# Shaping a minibinder for a bacterial prolyl isomerase

How do you cover a greasy patch of protein without stranding the polar groups around it? That is the problem posed by this site on a bacterial peptidyl-prolyl cis-trans isomerase, where phenylalanines and leucines lie beside an arginine, side-chain amides and exposed loop backbone.

The target sequence: MATTLGGFDLRLFPAAAPGHVENFLAYVTSGFYADTLVHRVIEGFVIQGGGFTAGPTSKPPTRPAIASEADNGLSNLRGTVSLALMGNDADSGTSQWFINLADNSFLDSPAVLSFTVFGEVSRNMAVVDQIAAVATGSAGGMNDVPIDDVVVSGATVAP

The starting minibinder, 93 residues long: MKRKNEKIYELIKELIDVTMKEKKEEFEAQSNITAEEFAEQIKEKTKIEYEKDPDNLKNIFLAVVFIFDIVLTEPDSEEIKEIKKEIEKLLKQ

Here is the predicted structure of the unmutated complex.
Amino acid sequence: MATTLGGFDLRLFPAAAPGHVENFLAYVTSGFYADTLVHRVIEGFVIQGGGFTAGPTSKPPTRPAIASEADNGLSNLRGTVSLALMGNDADSGTSQWFINLADNSFLDSPAVLSFTVFGEVSRNMAVVDQIAAVATGSAGGMNDVPIDDVVVSGATVAP
Amino acid sequence: MKRKNEKIYELIKELIDVTMKEKKEEFEAQSNITAEEFAEQIKEKTKIEYEKDPDNLKNIFLAVVFIFDIVLTEPDSEEIKEIKKEIEKLLKQ
Repeated sequence: MATTLGGFDLRLFPAAAPGHVENFLAYVTSGFYADTLVHRVIEGFVIQGGGFTAGPTSKPPTRPAIASEADNGLSNLRGTVSLALMGNDADSGTSQWFINLADNSFLDSPAVLSFTVFGEVSRNMAVVDQIAAVATGSAGGMNDVPIDDVVVSGATVAP
Repeated sequence: MKRKNEKIYELIKELIDVTMKEKKEEFEAQSNITAEEFAEQIKEKTKIEYEKDPDNLKNIFLAVVFIFDIVLTEPDSEEIKEIKKEIEKLLKQ
């Protein structure tokens, strides 16, 4: 992913989370993430994107929710990427991703609401940490929103 | 200190109980389980994670808040805000 603070790379785990990887790649290859924000930054916990454009303005998902794969044996360790959920429904993930800034094993299966890990930051975790350090405030009825937008300018599949 | 960590842990449990009591109607309108059942599940996970690493209370607190932000939309009451403030104060020490 390329952002206004720099680019970082994700390595995906198709053996562990085949449905999540297929879903994420579909959003990437369709260009969905271009001009989306990292709209939520919780210092020391996560950064989250893939659901809003500038304003912030909601960007509706273009694909149905996918089934949870959170029982795949992977943990929400620092540097891993997981699919965000909506409501009390582990099968509600669509376009929104988050990156763990710390070892967040509370989010792992078995749990009340378990978040599926489907990849990890493979290059430039320092860029992710720079994003995590931005100043935040409340905007658009949301908390933890970067005061100066962090914009995903694009995402591509590497060969 | 052991005593500080135990106080933070008790406050996280209080946060869970108070939040689910106050926002019970909103939660149950969209869920197959009662607010009390959800509170007990979150407290059980809290206990498990605390027992694994007593120094993990900051991440446990942030995870609980993160989950509540996903499942609940009503603004926090003053009582919830005060519990969060006290937890944050103790974590900072």

The binder lays helix 3 across the target's F45, F106 and F115, with helix 2 alongside near F106 and V112. Each step mutates the current lead, the best design so far, and is judged against it. All structures and binding effects here, however believable, are computed rather than measured.

## 1. What do E49V and A63F do?

Together they are predicted to weaken binding, and neither is kept. In the current lead, E49 on helix 2 hydrogen-bonds to the target's S105, and A63 on helix 3 nestles against target F45 and F106. A phenyl ring may be too bulky there, but the mutant cannot be placed reliably, so the cause is uncertain.

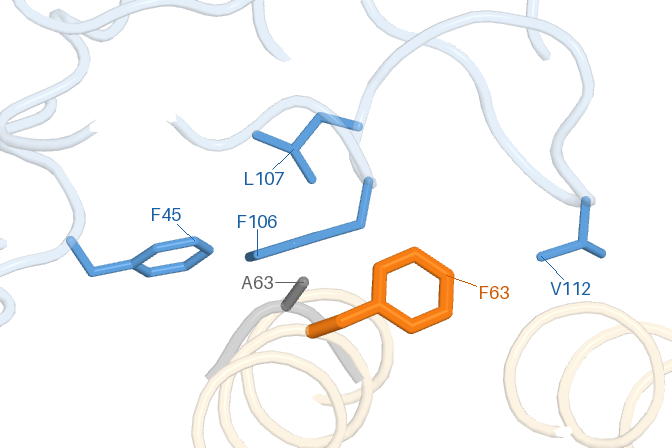
A63F, with the old side chain in gray, the new one in orange, and target residues F45, F106, L107 and V112 in blue. Each close-up shows one of several predicted models, with close polar atoms joined by dashes; the text follows the consensus of the predictions, so the two can differ.

## 2. How do N59Q and F66Y fare?

Computed binding goes up, and this helix 3 pair enters the current lead. Q59 keeps the hydrogen bond to target N104 while reaching further, to touch A102 and bond to the G44 backbone. Y66 still lies against target R40, F45 and F115, but trades contact with F98 and L107 for a hydrogen bond to Q48. Either new polar link could account for the gain.

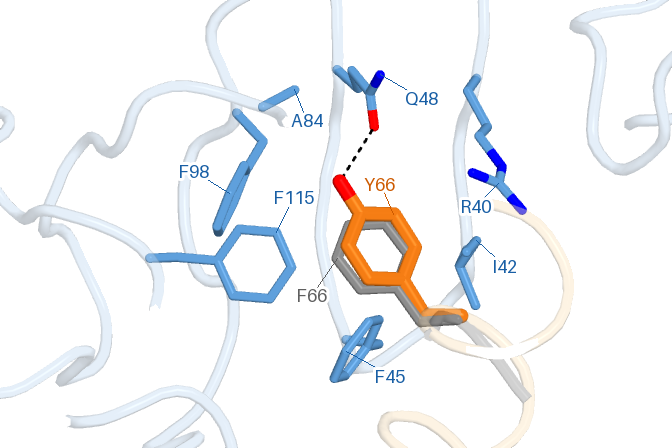
F66Y among target residues including R40, F45, Q48 and F115.

## 3. What happens with Q59D?

Predicted affinity falls, so Q59 stays. The shorter aspartate loses the hydrogen bonds to target G44 and N104 and only grazes those loops. A likely reason is that glutamine's amide can donate hydrogen bonds, as the original asparagine's can, whereas a carboxylate only accepts them.

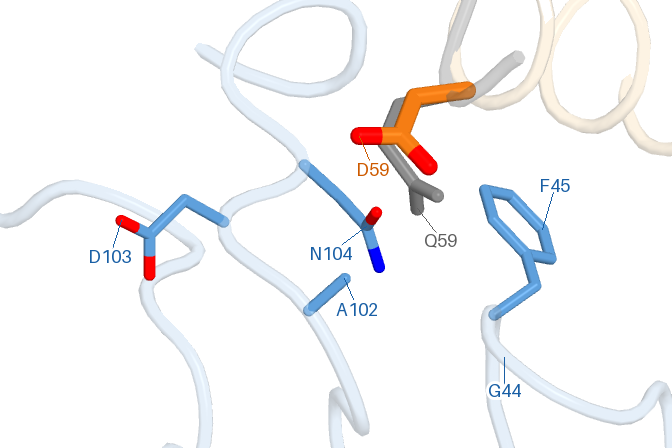
Q59D beside target G44, F45, A102, D103 and N104.

## 4. What about F27Y with I70P?

The pair is inferior by the score and is dropped. Y27 on helix 1 gains a hydrogen bond to target N88. On helix 3, however, P70 gives up isoleucine's packing against target M86, L113 and F115, along with its backbone hydrogen bond to G87. Proline tends to distort helices, which may outweigh anything the tyrosine offers.

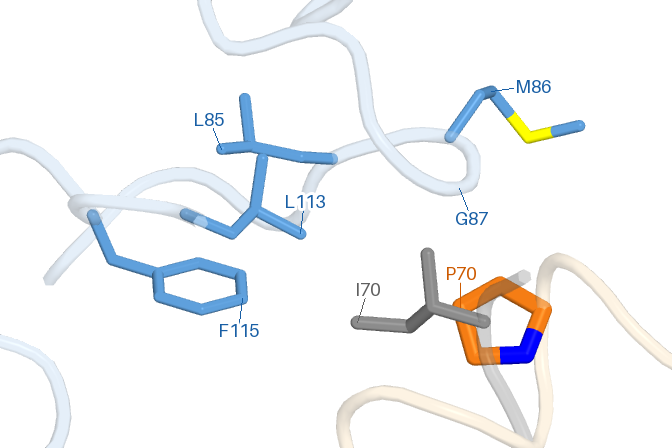
I70P near target L85, M86, G87, L113 and F115.

## 5. Where do Q41L and A63G take the design?

They are predicted to be harmless but bring no clear gain, so the current lead stands. L41 on helix 2 touches target V112 just as glutamine does. G63 lacks alanine's methyl group and only skims target F45 and F106, a loss that seems tolerable in this pairing.

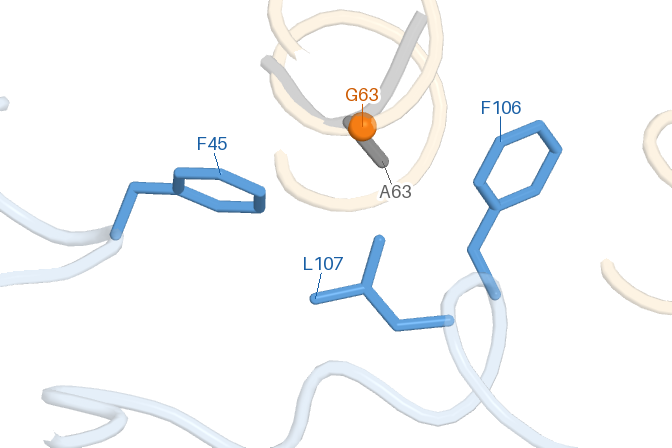
A63G facing target F45, F106 and L107.

## 6. What comes of K45M and L62Y?

Computed binding goes down, and both are set aside. On helix 2, M45 stays against target F106 but cannot make lysine's hydrogen bonds to the backbone of D108 and P110. On helix 3, Y62 rests on target F45, as leucine does. The lost bonds are a plausible cause, though neither mutation is tested alone.

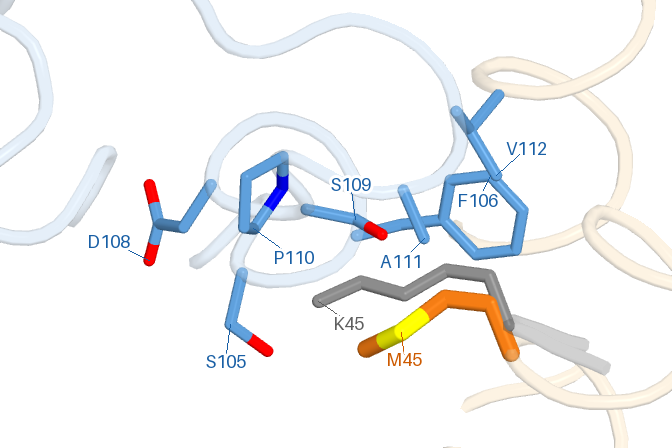
K45M beside target F106 and the loop from D108 to V112.

## 7. What does M1G do?

It is predicted to be helpful and joins the current lead. Neither methionine nor glycine makes lasting contact with the target from this loop at the binder's N-terminus, so the contacts do not explain the result.

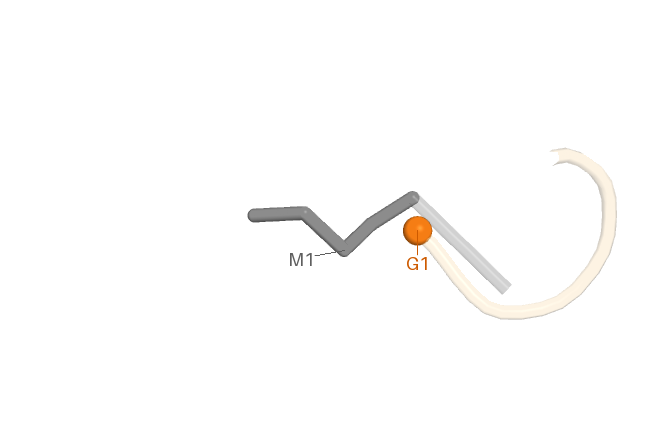
M1G, with no target residue close enough to be drawn.

## 8. How does D69E compare?

Predicted affinity is about the same, and D69 remains. Either acid on helix 3 forms a salt bridge with target R40. The longer glutamate also approaches the target's negatively charged D144, which may cancel any benefit of extra reach.

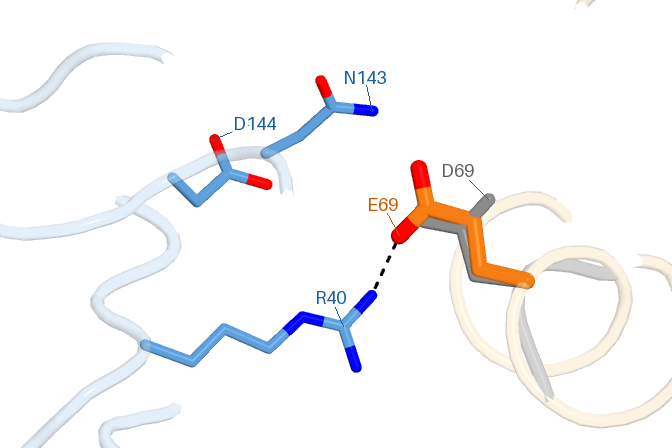
D69E with target R40, N143 and D144.

## 9. What follows from E49A?

This mutation is predicted to be harmful and is not kept. Glutamate hydrogen-bonds to target S105 and lies along S105 and F106, whereas alanine merely brushes F106. The binder's K45 picks up a bond to the F106 backbone, apparently without making up the loss. As a lone mutation, this is the clearest evidence that E49 contributes.

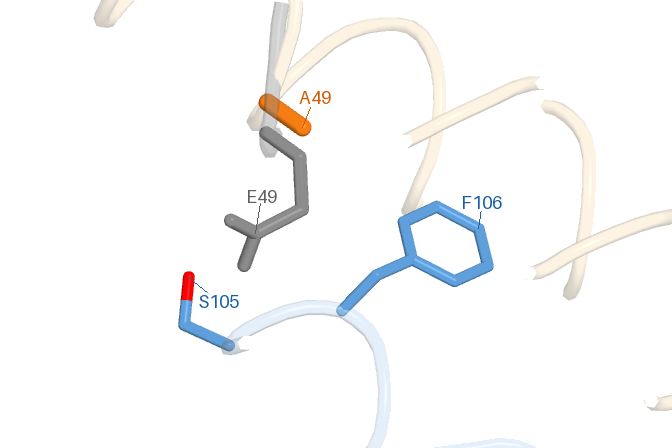
E49A next to target S105 and F106.

## 10. What is the effect of Q41E and E49P?

Predicted affinity falls sharply, leaving the current lead in place. E41 has only a glancing contact with target V112, where glutamine sits snugly. P49 loses hold of target S105 and F106, and the binder's I60 also comes away from F106. Proline may disturb helix 2, although the new charge at 41 could share the blame.

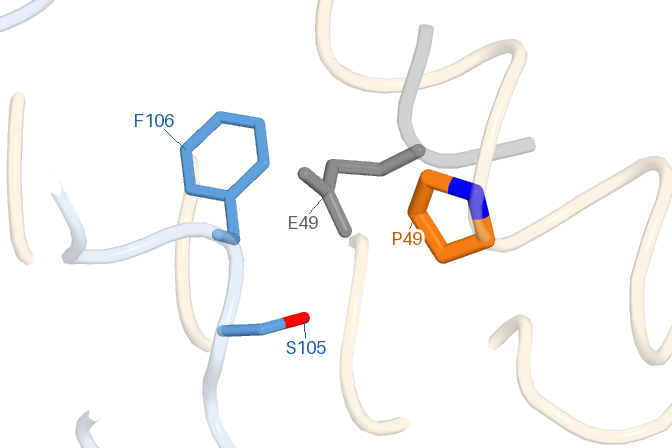
E49P alongside target S105 and F106.

## 11. How do F38L and E49D play out?

These helix 2 mutations are predicted to weaken binding, and both are discarded. L38 loses target N88 and scarcely reaches V112. D49 keeps the charge and the contact with target F106, but not the bond to S105. The binder's K45 also loses its bonds to the target backbone. Both replacements may simply be too short.

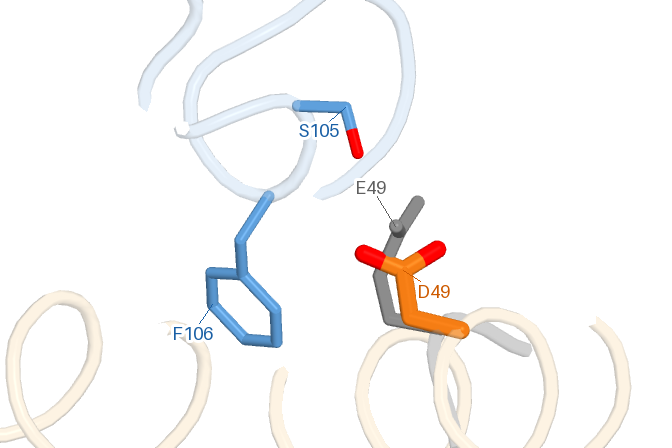
E49D opposite target S105 and F106.

## 12. What do I42M and I70T change?

Predicted affinity rises, and both are carried forward. M42 on helix 2 keeps contact with target V112 and extends to F106. T70 preserves the backbone bond to target G87 and the packing with M86 and L113, while exchanging F115 for L85.

Elsewhere, the binder's Q30 bonds to the backbone of target N88, Y66 meets target F98, and I67 meets target L107. This suggests a closer overall fit that cannot be credited to either mutation alone.

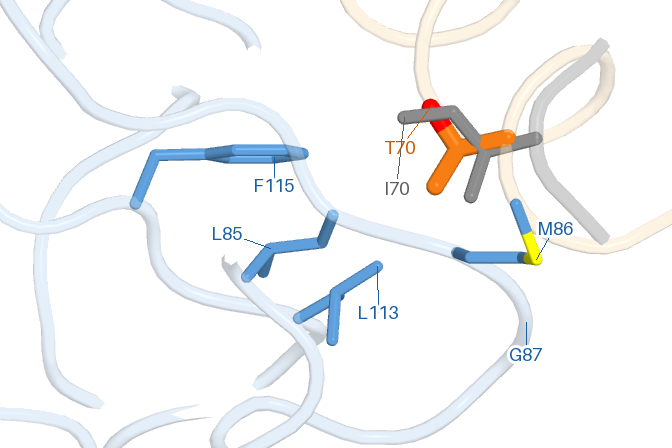
I70T amid target L85, M86, G87, L113 and F115.

## 13. What happens when Y66F joins D69E?

Computed binding hardly moves, so the current lead keeps Y66 and D69. F66 loses the hydrogen bond to target Q48 but stays among F45, F98 and F115. E69 holds the salt bridge to target R40 and adds a bond to N143, still close to the like charge of D144. These effects may offset each other, or the tyrosine hydroxyl may matter little.

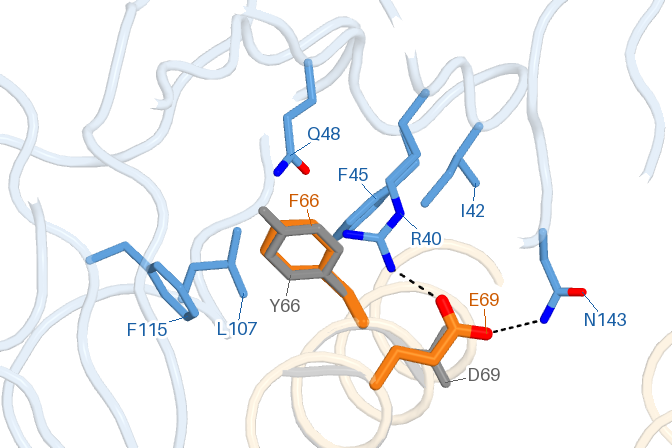
Y66F and D69E with target residues including R40, F45, Q48 and N143.

## 14. What about F27K with F38L?

The mutant is far inferior by the score and goes no further. K27 still touches target N88, but L38 leaves it and retains only V112. The binder's Q30 also loses its bond to N88, and Y66 parts from target F98. The two phenylalanines may brace the binder against the N88 loop, an idea consistent with step 11.

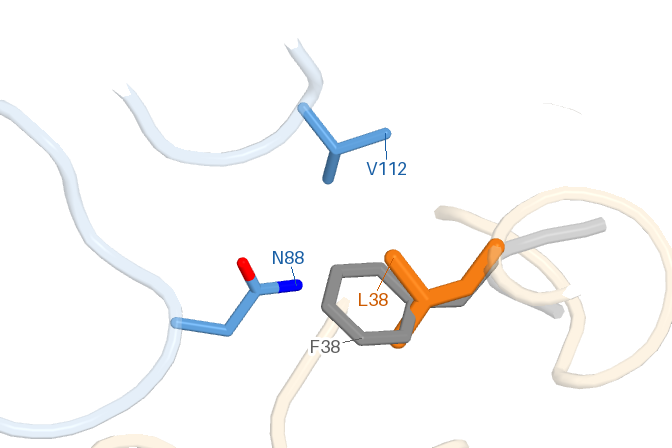
F38L near target N88 and V112.

## 15. How do M42R and E49K fare?

Computed binding goes down steeply, and neither is adopted. R42 only skirts target F106 and V112, where methionine fits closely, while K49 reproduces glutamate's contacts with target S105 and F106. A charge facing hydrophobic side chains at 42 is thus the more visible problem, but the charge reversal at 49 may cost something too.

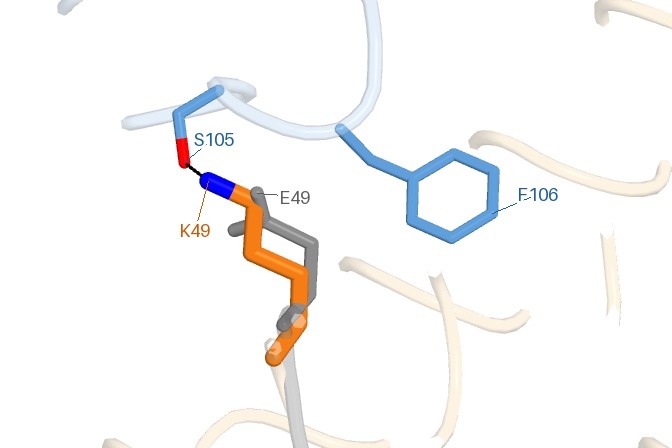
E49K beside target S105 and F106.

## What does this target want from a binder?

The best design comes from step 12 and carries M1G, I42M, N59Q, F66Y and I70T. It is far superior to the start by the score, and its interface is predicted with confidence.

Its sequence: GKRKNEKIYELIKELIDVTMKEKKEEFEAQSNITAEEFAEQMKEKTKIEYEKDPDNLKQIFLAVVYIFDTVLTEPDSEEIKEIKKEIEKLLKQ

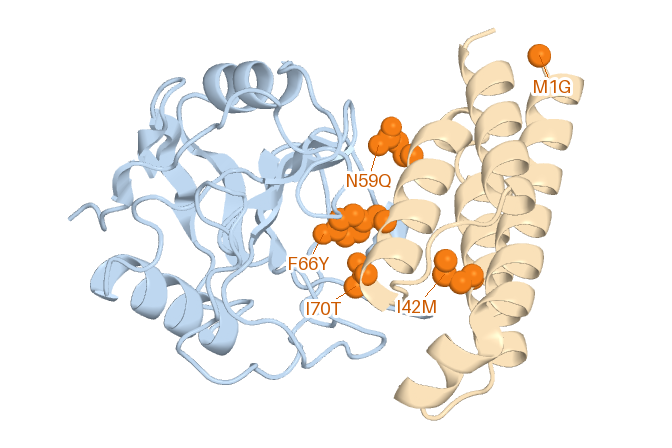
The final complex, with the target in pale blue, the binder in pale orange and the side chains that differ from the start as orange spheres.

The predictions favor a hydrophobic center on helix 3. An aromatic ring at 66, tyrosine or apparently phenylalanine, sits among target F45, F98 and F115, while I60, L62, a small residue at 63, V64 and I67 cover the F45 and F106 surface. Beside it, the favored design has methionine at 42 against target F106 and V112, and phenylalanines at 27 and 38 by target N88.

At the rim, the predictions favor polar groups that reach their partners: glutamine at 59 for target G44 and N104, glutamate at 49 for S105, lysine at 45 for the D108 backbone, and either acid at 69 for R40. Threonine suits position 70, where the backbone bonds to target G87.

They argue most directly against aspartate at 59 and alanine at 49. With less certainty, because these mutations come in pairs, they also disfavor proline at 49 or 70, a bulky ring at 63, leucine at 38, methionine at 45, and positive charge at 27, 42 or 49.